# Substitutions in an antibody Fv against a halobacterial SCP2 domain protein

The target is an SCP2 domain protein from Halobacteria: MSIAFPSEGDEWIEMYGELLDDNDDYTEAGSGWGVGFNGDFVFIIEPDDAYDGDPLYFFLGLEDGSCTDAYQVADPDDEEYGFIFRGPYSNWKRLFQGELGPVDGMMSGEFDIEGDMQKILQYSQAAVEMTETGRDIDTDFEY

The starting Fv, numbered sequentially along each chain, is: VH: QVQLVESGAEVKKPGSSVKVSCKASGGISKADMYSWVRQAPGRGLEWMGRFIPVLDTTNYAQNFPGRVTITADKSTSTVYMELRSLTSDDTAVYYCAREKILYGMDVWGQGTMVTVSS VL: AIRMTQSPSTLSASVGDRVTITCRASQTVFRKLAWYQQKPGKAPKLLIYDASSLQSGVPSRFSGSGSGTEFTLTISSLQPDDFATYYCQQDDPMIPSTFGQGTRLEIK

A model of the two together, with the target as the first chain:
């Protein structure tokens, strides 16, 4: 059940998408998200001092409390999305280990956000549930 | 070690306005929000409005229709609350409070007594 | 606006008692609920945020529970310093906030 991260990134994001779509708390908190606007995300895991490999890019289709797509992409420019959540590998690790909160990470600059910040703050509970979903994955952080 | 220091007590006549200031030590952080809460003598807490620096916007309680304006001056690290068209029912202590998004109001000013008397 | 209703309005108790104060929201606030303590002449003090998270420096005899529309503040063993008025607050940043009407905790 352990998934290596980042080397098994495809398996990791697919498990994330399945768990998120099955998360009743996310379904409730994410109701309305992506209705009338593009709610799809790209997650960007950047290299840092701990991880000197290539960046990882995850696409997430998010609409009205459902996760409609979750896959790794080679080039995010080939996707249409409304939001980017970008940060170095070590901060993603801290986020999913419970050492960094999603709102705190956005406000401190430890994560870089592109998209409508008012929408993100309106759905702050959905961001919490998305983070909790990632924490539920038995992840083997390689770095 | 954020501290909020409010302006001094005021005595006002009905029909006038009051503007209370709240200076935030360490500056106005975009990671925080700033609320105004009042308390009439012997009464409960009444939220008036908040300033959200990251969005540069405010939202207000519905029970002060058109009477409250909250502003900020980032160069002086000061948040202001102006209450217009005062009546004796507006006699209260006015607090400013820092709130972290999802973490509540953990820092409060000392309170500013505003007395409205004819 | 979301209405926050506390019960009881006044509570008499003795040192050492376990006390419970409830707060009901008119619609779901998820876990966006805070509890405050206030003593006469003083600014309120944050006790609990996110429904159940204990603020730094608050004694562990205080605890919060609940989600959605029903919330409780519990003091497991009442101390003399705990006689005060307690308020709940809905704390969603994107909508107007509201306080409950308060619960005055008195010595019996």
């Amino acid at each position: 059940m352990s998934i290596a991260f980042p080397s098994e990134g495809d398996e990791w994001i697919e498990m994330y998408g399945e768990l998120l779509d099955d998360n009743d708390d996310y379904t409730e908190a994410g109701s309305g998200w992506g209705v009338g606007f593009n709610g799809d995300f790209v997650f960007i895991i950047e290299p840092d001092d701990a991880y000197d490999g290539d960046p990882l890019y995850f696409f997430l289709g998010l609409e009205d409390g459902s996760c409609t797509d979750a896959y790794q992409v080679a080039d995010p420019d080939d996707e249409e999305y409304g939001f980017i959540f970008r940060g170095p590998y070590s901060n993603w690790k801290r986020l999913f280990q419970g050492e960094l909160g999603p709102v705190d990470g956005m406000m401190s600059g430890e994560f870089d956000i592109e998209g409508d910040m008012q929408k993100i703050l309106q759905y702050s509970q959905a961001a919490v549930e998305m983070t909790e979903t990632g924490r539920d994955i038995d992840t083997d952080f390689e770095y | 070690q954020v501290q909020l220091v409010e302006s001094g007590a005021e005595v006002k006549k009905p029909g006038s306005s009051v503007k209370v200031s709240c200076k935030a030590s360490g500056g106005i952080s975009k990671a925080d929000m700033y609320s105004w809460v009042r308390q009439a003598p012997g009464r409960g807490l009444e939220w008036m409005g908040r300033f959200i620096p990251v969005l540069d916007t405010t939202n207000y309680a519905q029970n002060f229709p058109g009477r409250v304006t909250i502003t900020a001056d980032k160069s002086t690290s000061t948040v202001y609350m102006e209450l217009r068209s005062l009546t004796s029912d507006d006699t209260a202590v006015y607090y400013c409070a820092r709130e972290k998004i999802l973490y509540g109001m953990d820092v409060w000013g000392q309170g500013t007594m505003v007395t409205v008397s004819s | 606006a979301i209405r926050m209703t506390q019960s009881p309005s006044t509570l008499s108790a003795s040192v050492g008692d376990r006390v419970t104060i409830t707060c009901r929201a008119s619609q779901t606030v998820f876990r966006k609920l805070a509890w405050y303590q206030q003593k006469p002449g003083k600014a309120p003090k944050l006790l609990i945020y996110d429904a159940s998270s204990l603020q730094s420096g608050v004694p562990s005899r205080f605890s919060g529970s609940g989600s959605g529309t029903e919330f409780t503040l519990t003091i497991s063993s009442l101390q003399p310093d705990d006689f005060a008025t307690y308020y709940c607050q809905q704390d969603d940043p994107m909508i107007p906030s509201t306080f409950g009407q308060g619960t005055r905790l008195e010595i019996k």

All structures and effects described here come from computation, not from experiment.

## Heavy V54T

Heavy V54T, in CDR-H2, decreases predicted affinity. The valine only grazes target M107, M117 and L121. Threonine settles against M107, and light K32 gains contact with target Q125, but a hydroxyl may be poorly accommodated among such nonpolar neighbours. The starting Fv remains the working design.

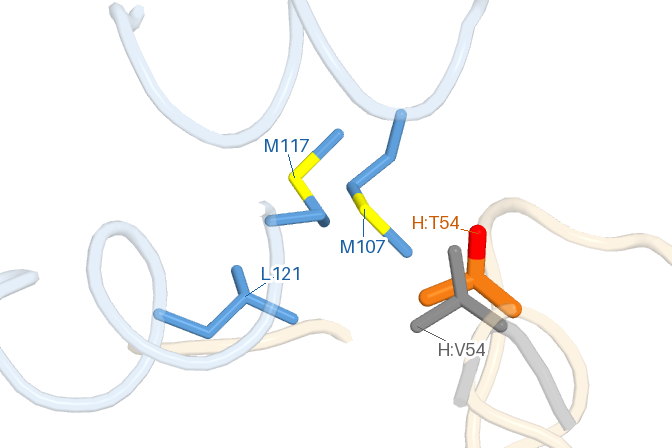
Heavy V54T beside target M107, M117 and L121, with the old side chain gray, the new one orange and target residues blue. Each close-up shows one of several predicted models, with close polar atoms joined by dashes; the text follows the consensus of the predictions, so the two can differ.

## Heavy L55Y/L102I and light F30H

With heavy L55Y/L102I and light F30H, predicted binding is far weaker. In the working design, heavy L55 rests on target M117, Q118 and L121, heavy L102 on target V103, and light F30 on target E28, A29 and Q125. The variant cannot be placed reliably, so contacts cannot show which substitution is responsible. None is kept.

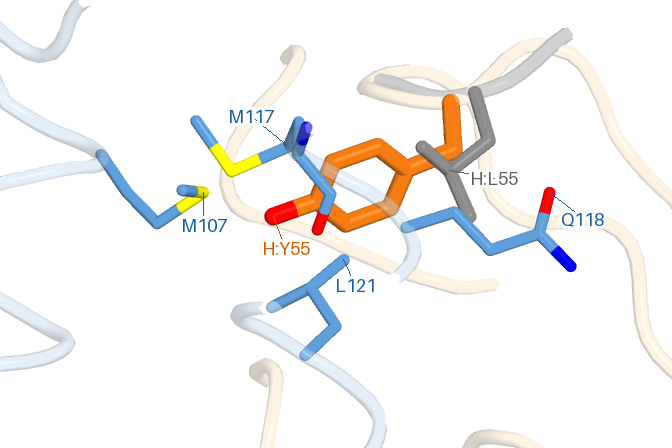
Heavy L55Y, laid onto the earlier design's pose, near target M107, M117, Q118 and L121.

## Heavy A31F

Heavy A31F, in CDR-H1, leaves predicted affinity essentially unchanged. Alanine touches target M107; phenylalanine also reaches M117, while heavy Y103 picks up target V103. There appears to be room for a ring here, but the added contact brings no net benefit, and alanine stays.

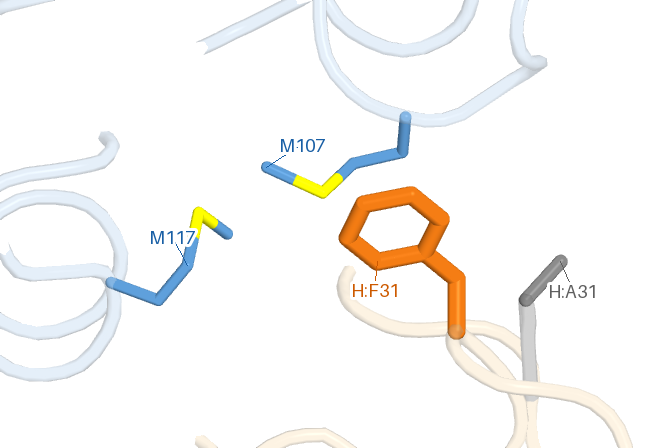
Heavy A31F with target M107 and M117.

## Heavy Y103H

Predicted affinity increases with heavy Y103H, in CDR-H3. Tyrosine both hydrogen-bonds to target D104 and lies against it. Histidine keeps the bond without the packing, and light K32 gains contact with target Q125. The smaller ring may satisfy the carboxylate while leaving it more accessible to water. This variant becomes the working design.

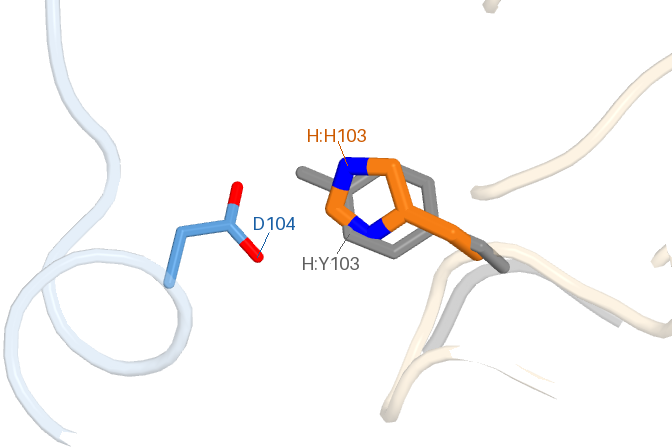
Heavy Y103H with target D104.

## Heavy A31K

Heavy A31K gives a predicted loss. Lysine retains alanine's contact with target M107 and extends to S108, but forms no salt bridge. Since the bulky phenylalanine is tolerated, an unpaired charge is a likelier cause than size. The substitution is dropped.

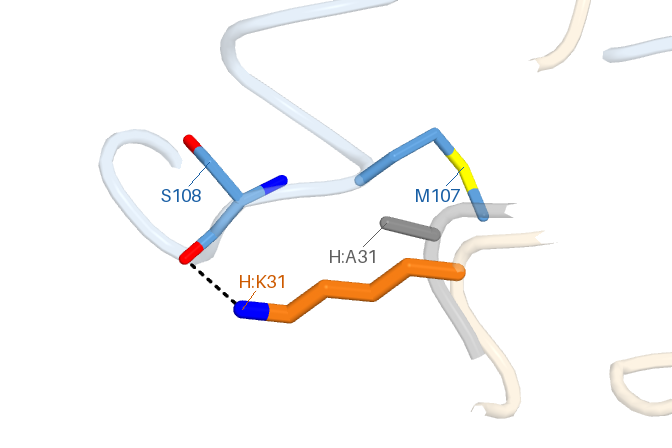
Heavy A31K with target M107 and S108.

## Light R31M

Predicted binding is weaker with light R31M, in CDR-L1. Both side chains merely brush target Q125, although neighbouring light K32 loses its packing there. The arginine pairs with target E129 in the starting model, so its charge may help even without a steady salt bridge in the working design. Arginine is retained.

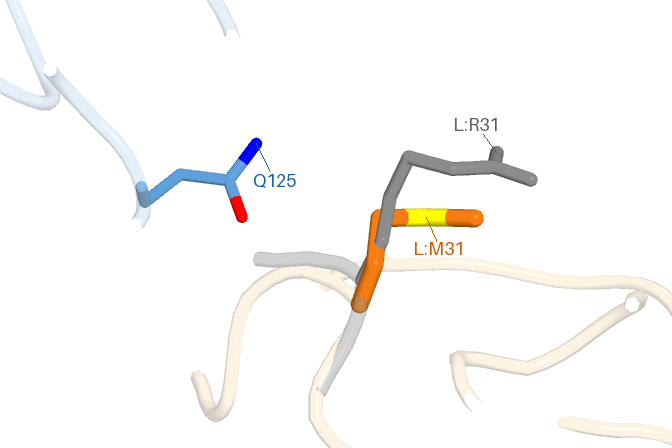
Light R31M with target Q125.

## Heavy V54I/I101L/H103K

Heavy V54I/I101L/H103K lowers predicted affinity. Heavy I54 adds target M117 to the existing M107 contact, and heavy K103 replaces the hydrogen bond to target D104 with a salt bridge. Heavy L101, however, holds target V103 while losing M107. That loss may outweigh the additions, though the effects cannot be separated. The working design stands.

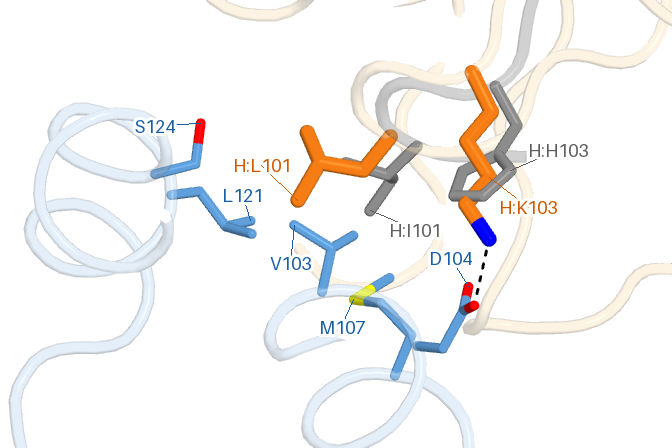
Heavy I101L/H103K with target V103, D104, M107, L121 and S124.

## Heavy I101T

Heavy I101T, in CDR-H3, causes a large predicted loss. Isoleucine sits against target V103 and M107, whereas the threonine variant has no dependable binding orientation. Both residues are beta-branched, but threonine is smaller and polar, suggesting that this patch needs nonpolar bulk. Isoleucine stays.

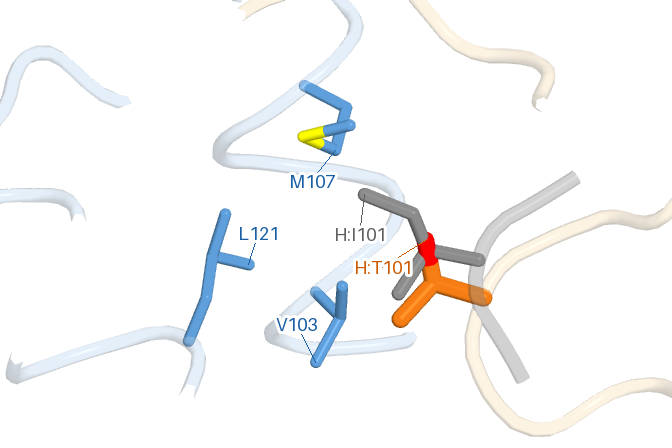
Heavy I101T with target V103, M107 and L121.

## Heavy A31S/L102R and light K32M

Predicted affinity is much higher with heavy A31S/L102R and light K32M. Heavy L102, in CDR-H3, only skims target V103, S124 and V128. Arginine hydrogen-bonds to target S124 and Q125 and lies along Q125 and V128. Meanwhile, light K32M gives up a hydrogen bond to target S124 and packing on Q125, leaving a faint touch on S124. Heavy S31 contacts target M107 as alanine does.

Arginine seems to take over the light lysine's role, its long stem and polar tip suiting this mixed helical surface, but no variant isolates its contribution. All three substitutions enter the working design.

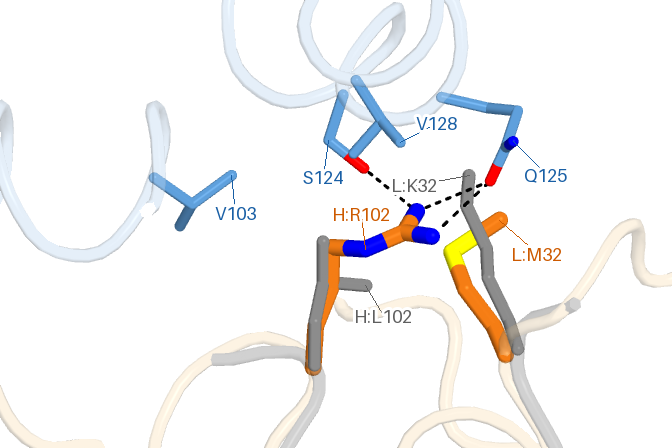
Heavy L102R and light K32M with target V103, S124, Q125 and V128.

## Heavy I101V/R102K and light F30M

Heavy I101V/R102K with light F30M sharply decreases predicted affinity. In the working design, heavy I101 spans target V103, M107 and L121, while heavy R102 and light F30 meet target Q125. Valine is shorter, lysine has fewer hydrogen-bond donors, and methionine lacks a ring. Any of these could matter, but no trustworthy complex emerges to distinguish them. All are discarded.

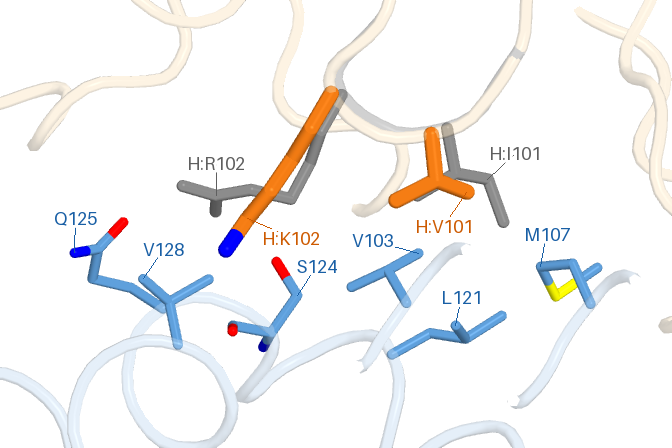
Heavy I101V/R102K, laid onto the earlier design's pose, with target V103, M107, L121, S124, Q125 and V128.

## Light F30W/R31Q/M94I

Light F30W/R31Q/M94I weakens predicted binding. Tryptophan keeps target A29 and Q125 but loses E28. In CDR-L3, isoleucine keeps target L121 and Q122 but loses Q118. Light Q31 gains a hydrogen bond to target Q125, perhaps too little to repay the lost packing and charge. The working design is unchanged.

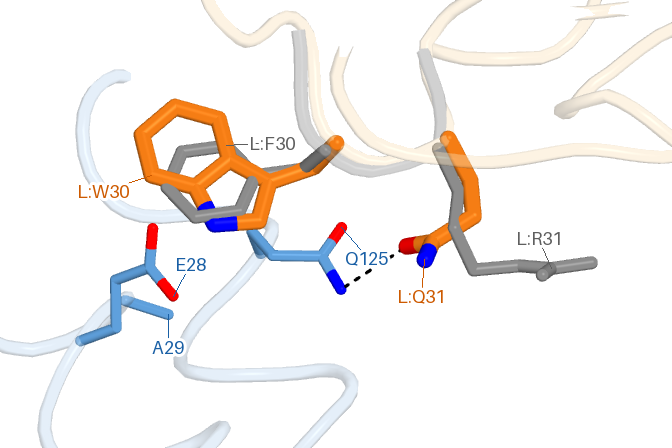
Light F30W/R31Q with target E28, A29 and Q125.

## Heavy S31G/L55M and light F30R

A large predicted loss follows heavy S31G/L55M with light F30R. The Fv docks differently: heavy G31 leaves target M107 and bonds through its backbone to Q118, while heavy M55 trades target M117, Q118 and L121 for M107. Light R30 abandons the phenylalanine's site and hydrogen-bonds to the backbone of target S108. These contacts probably reflect displacement of the whole Fv, and the variant is set aside.

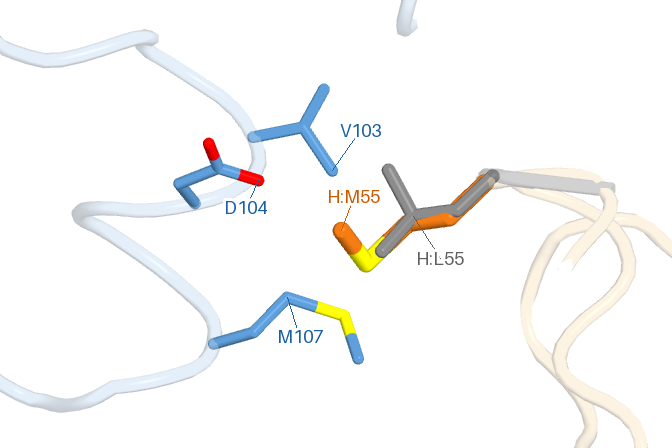
Heavy L55M, with the old binder laid onto the new pose, near target V103, D104 and M107.

## Heavy L55Y/H103L and light T28L

Predicted affinity is far lower for heavy L55Y/H103L with light T28L, and no reliable complex is obtained. Leucine cannot reproduce heavy H103's hydrogen bond to target D104, and tyrosine may crowd target M117, Q118 and L121. Light T28, in CDR-L1, scarcely reaches target E28, making it a less likely cause. None is carried forward.

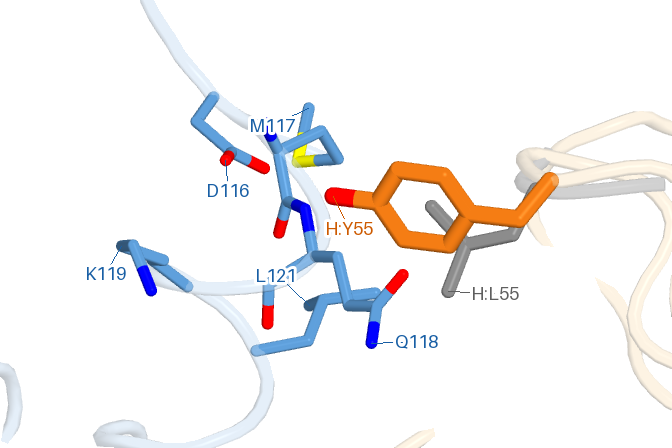
Heavy L55Y, laid onto the earlier design's pose, with target D116, M117, Q118, K119 and L121.

## Heavy S31T/I101S and light F30M

Heavy S31T/I101S with light F30M makes predicted binding much weaker. The Fv shifts, moving heavy T31 from target M107 to S108. Heavy S101 retains target M107 but loses V103 and L121, and light M30 finds no lasting partner. The I101T result suggests that a small polar residue at heavy 101 is part of the problem. The working design is retained.

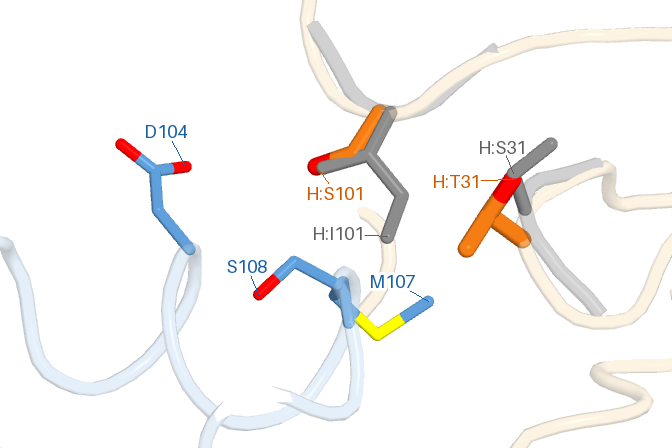
Heavy S31T/I101S, with the old binder laid onto the new pose, near target D104, M107 and S108.

## Heavy A31S/L102R/Y103H and light K32M

The best design overall carries heavy A31S/L102R/Y103H and light K32M, and its predicted binding is far stronger than that of the starting Fv.

Its sequence is: VH: QVQLVESGAEVKKPGSSVKVSCKASGGISKSDMYSWVRQAPGRGLEWMGRFIPVLDTTNYAQNFPGRVTITADKSTSTVYMELRSLTSDDTAVYYCAREKIRHGMDVWGQGTMVTVSS VL: AIRMTQSPSTLSASVGDRVTITCRASQTVFRMLAWYQQKPGKAPKLLIYDASSLQSGVPSRFSGSGSGTEFTLTISSLQPDDFATYYCQQDDPMIPSTFGQGTRLEIK

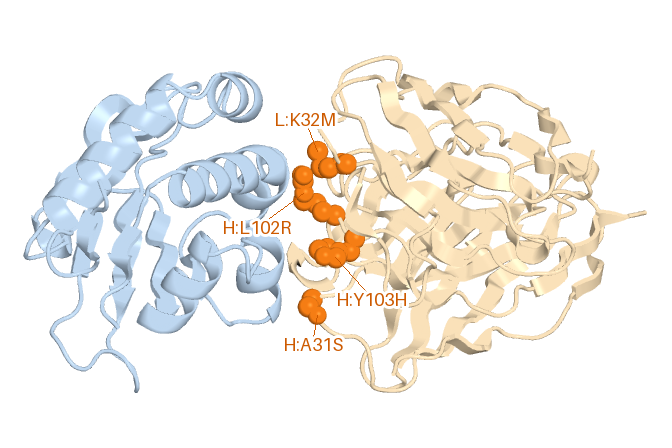
The whole final complex, with the target pale blue, the binder pale orange and side chains that differ from the start as orange spheres.

## What the target wants from a binder

The predictions favor nonpolar packing against the target's helices. The clearest case is isoleucine at heavy 101, over target V103, M107 and L121, supported by valine at heavy 54. Heavy L55 and light M94 cover the area around target Q118 and L121, and light F30 covers target E28, A29 and Q125, although evidence for these three comes only from combined substitutions.

For polar contacts, the predictions favor histidine at heavy 103, bonded to target D104, and arginine at heavy 102, bonded to target S124 and Q125 in the company of heavy S31 and light M32.

They disfavor threonine at heavy 54 or 101, lysine at heavy 31, and methionine in place of light R31. Tyrosine at heavy 55 and replacements for light F30 also warrant caution, since every variant containing them shows a predicted loss.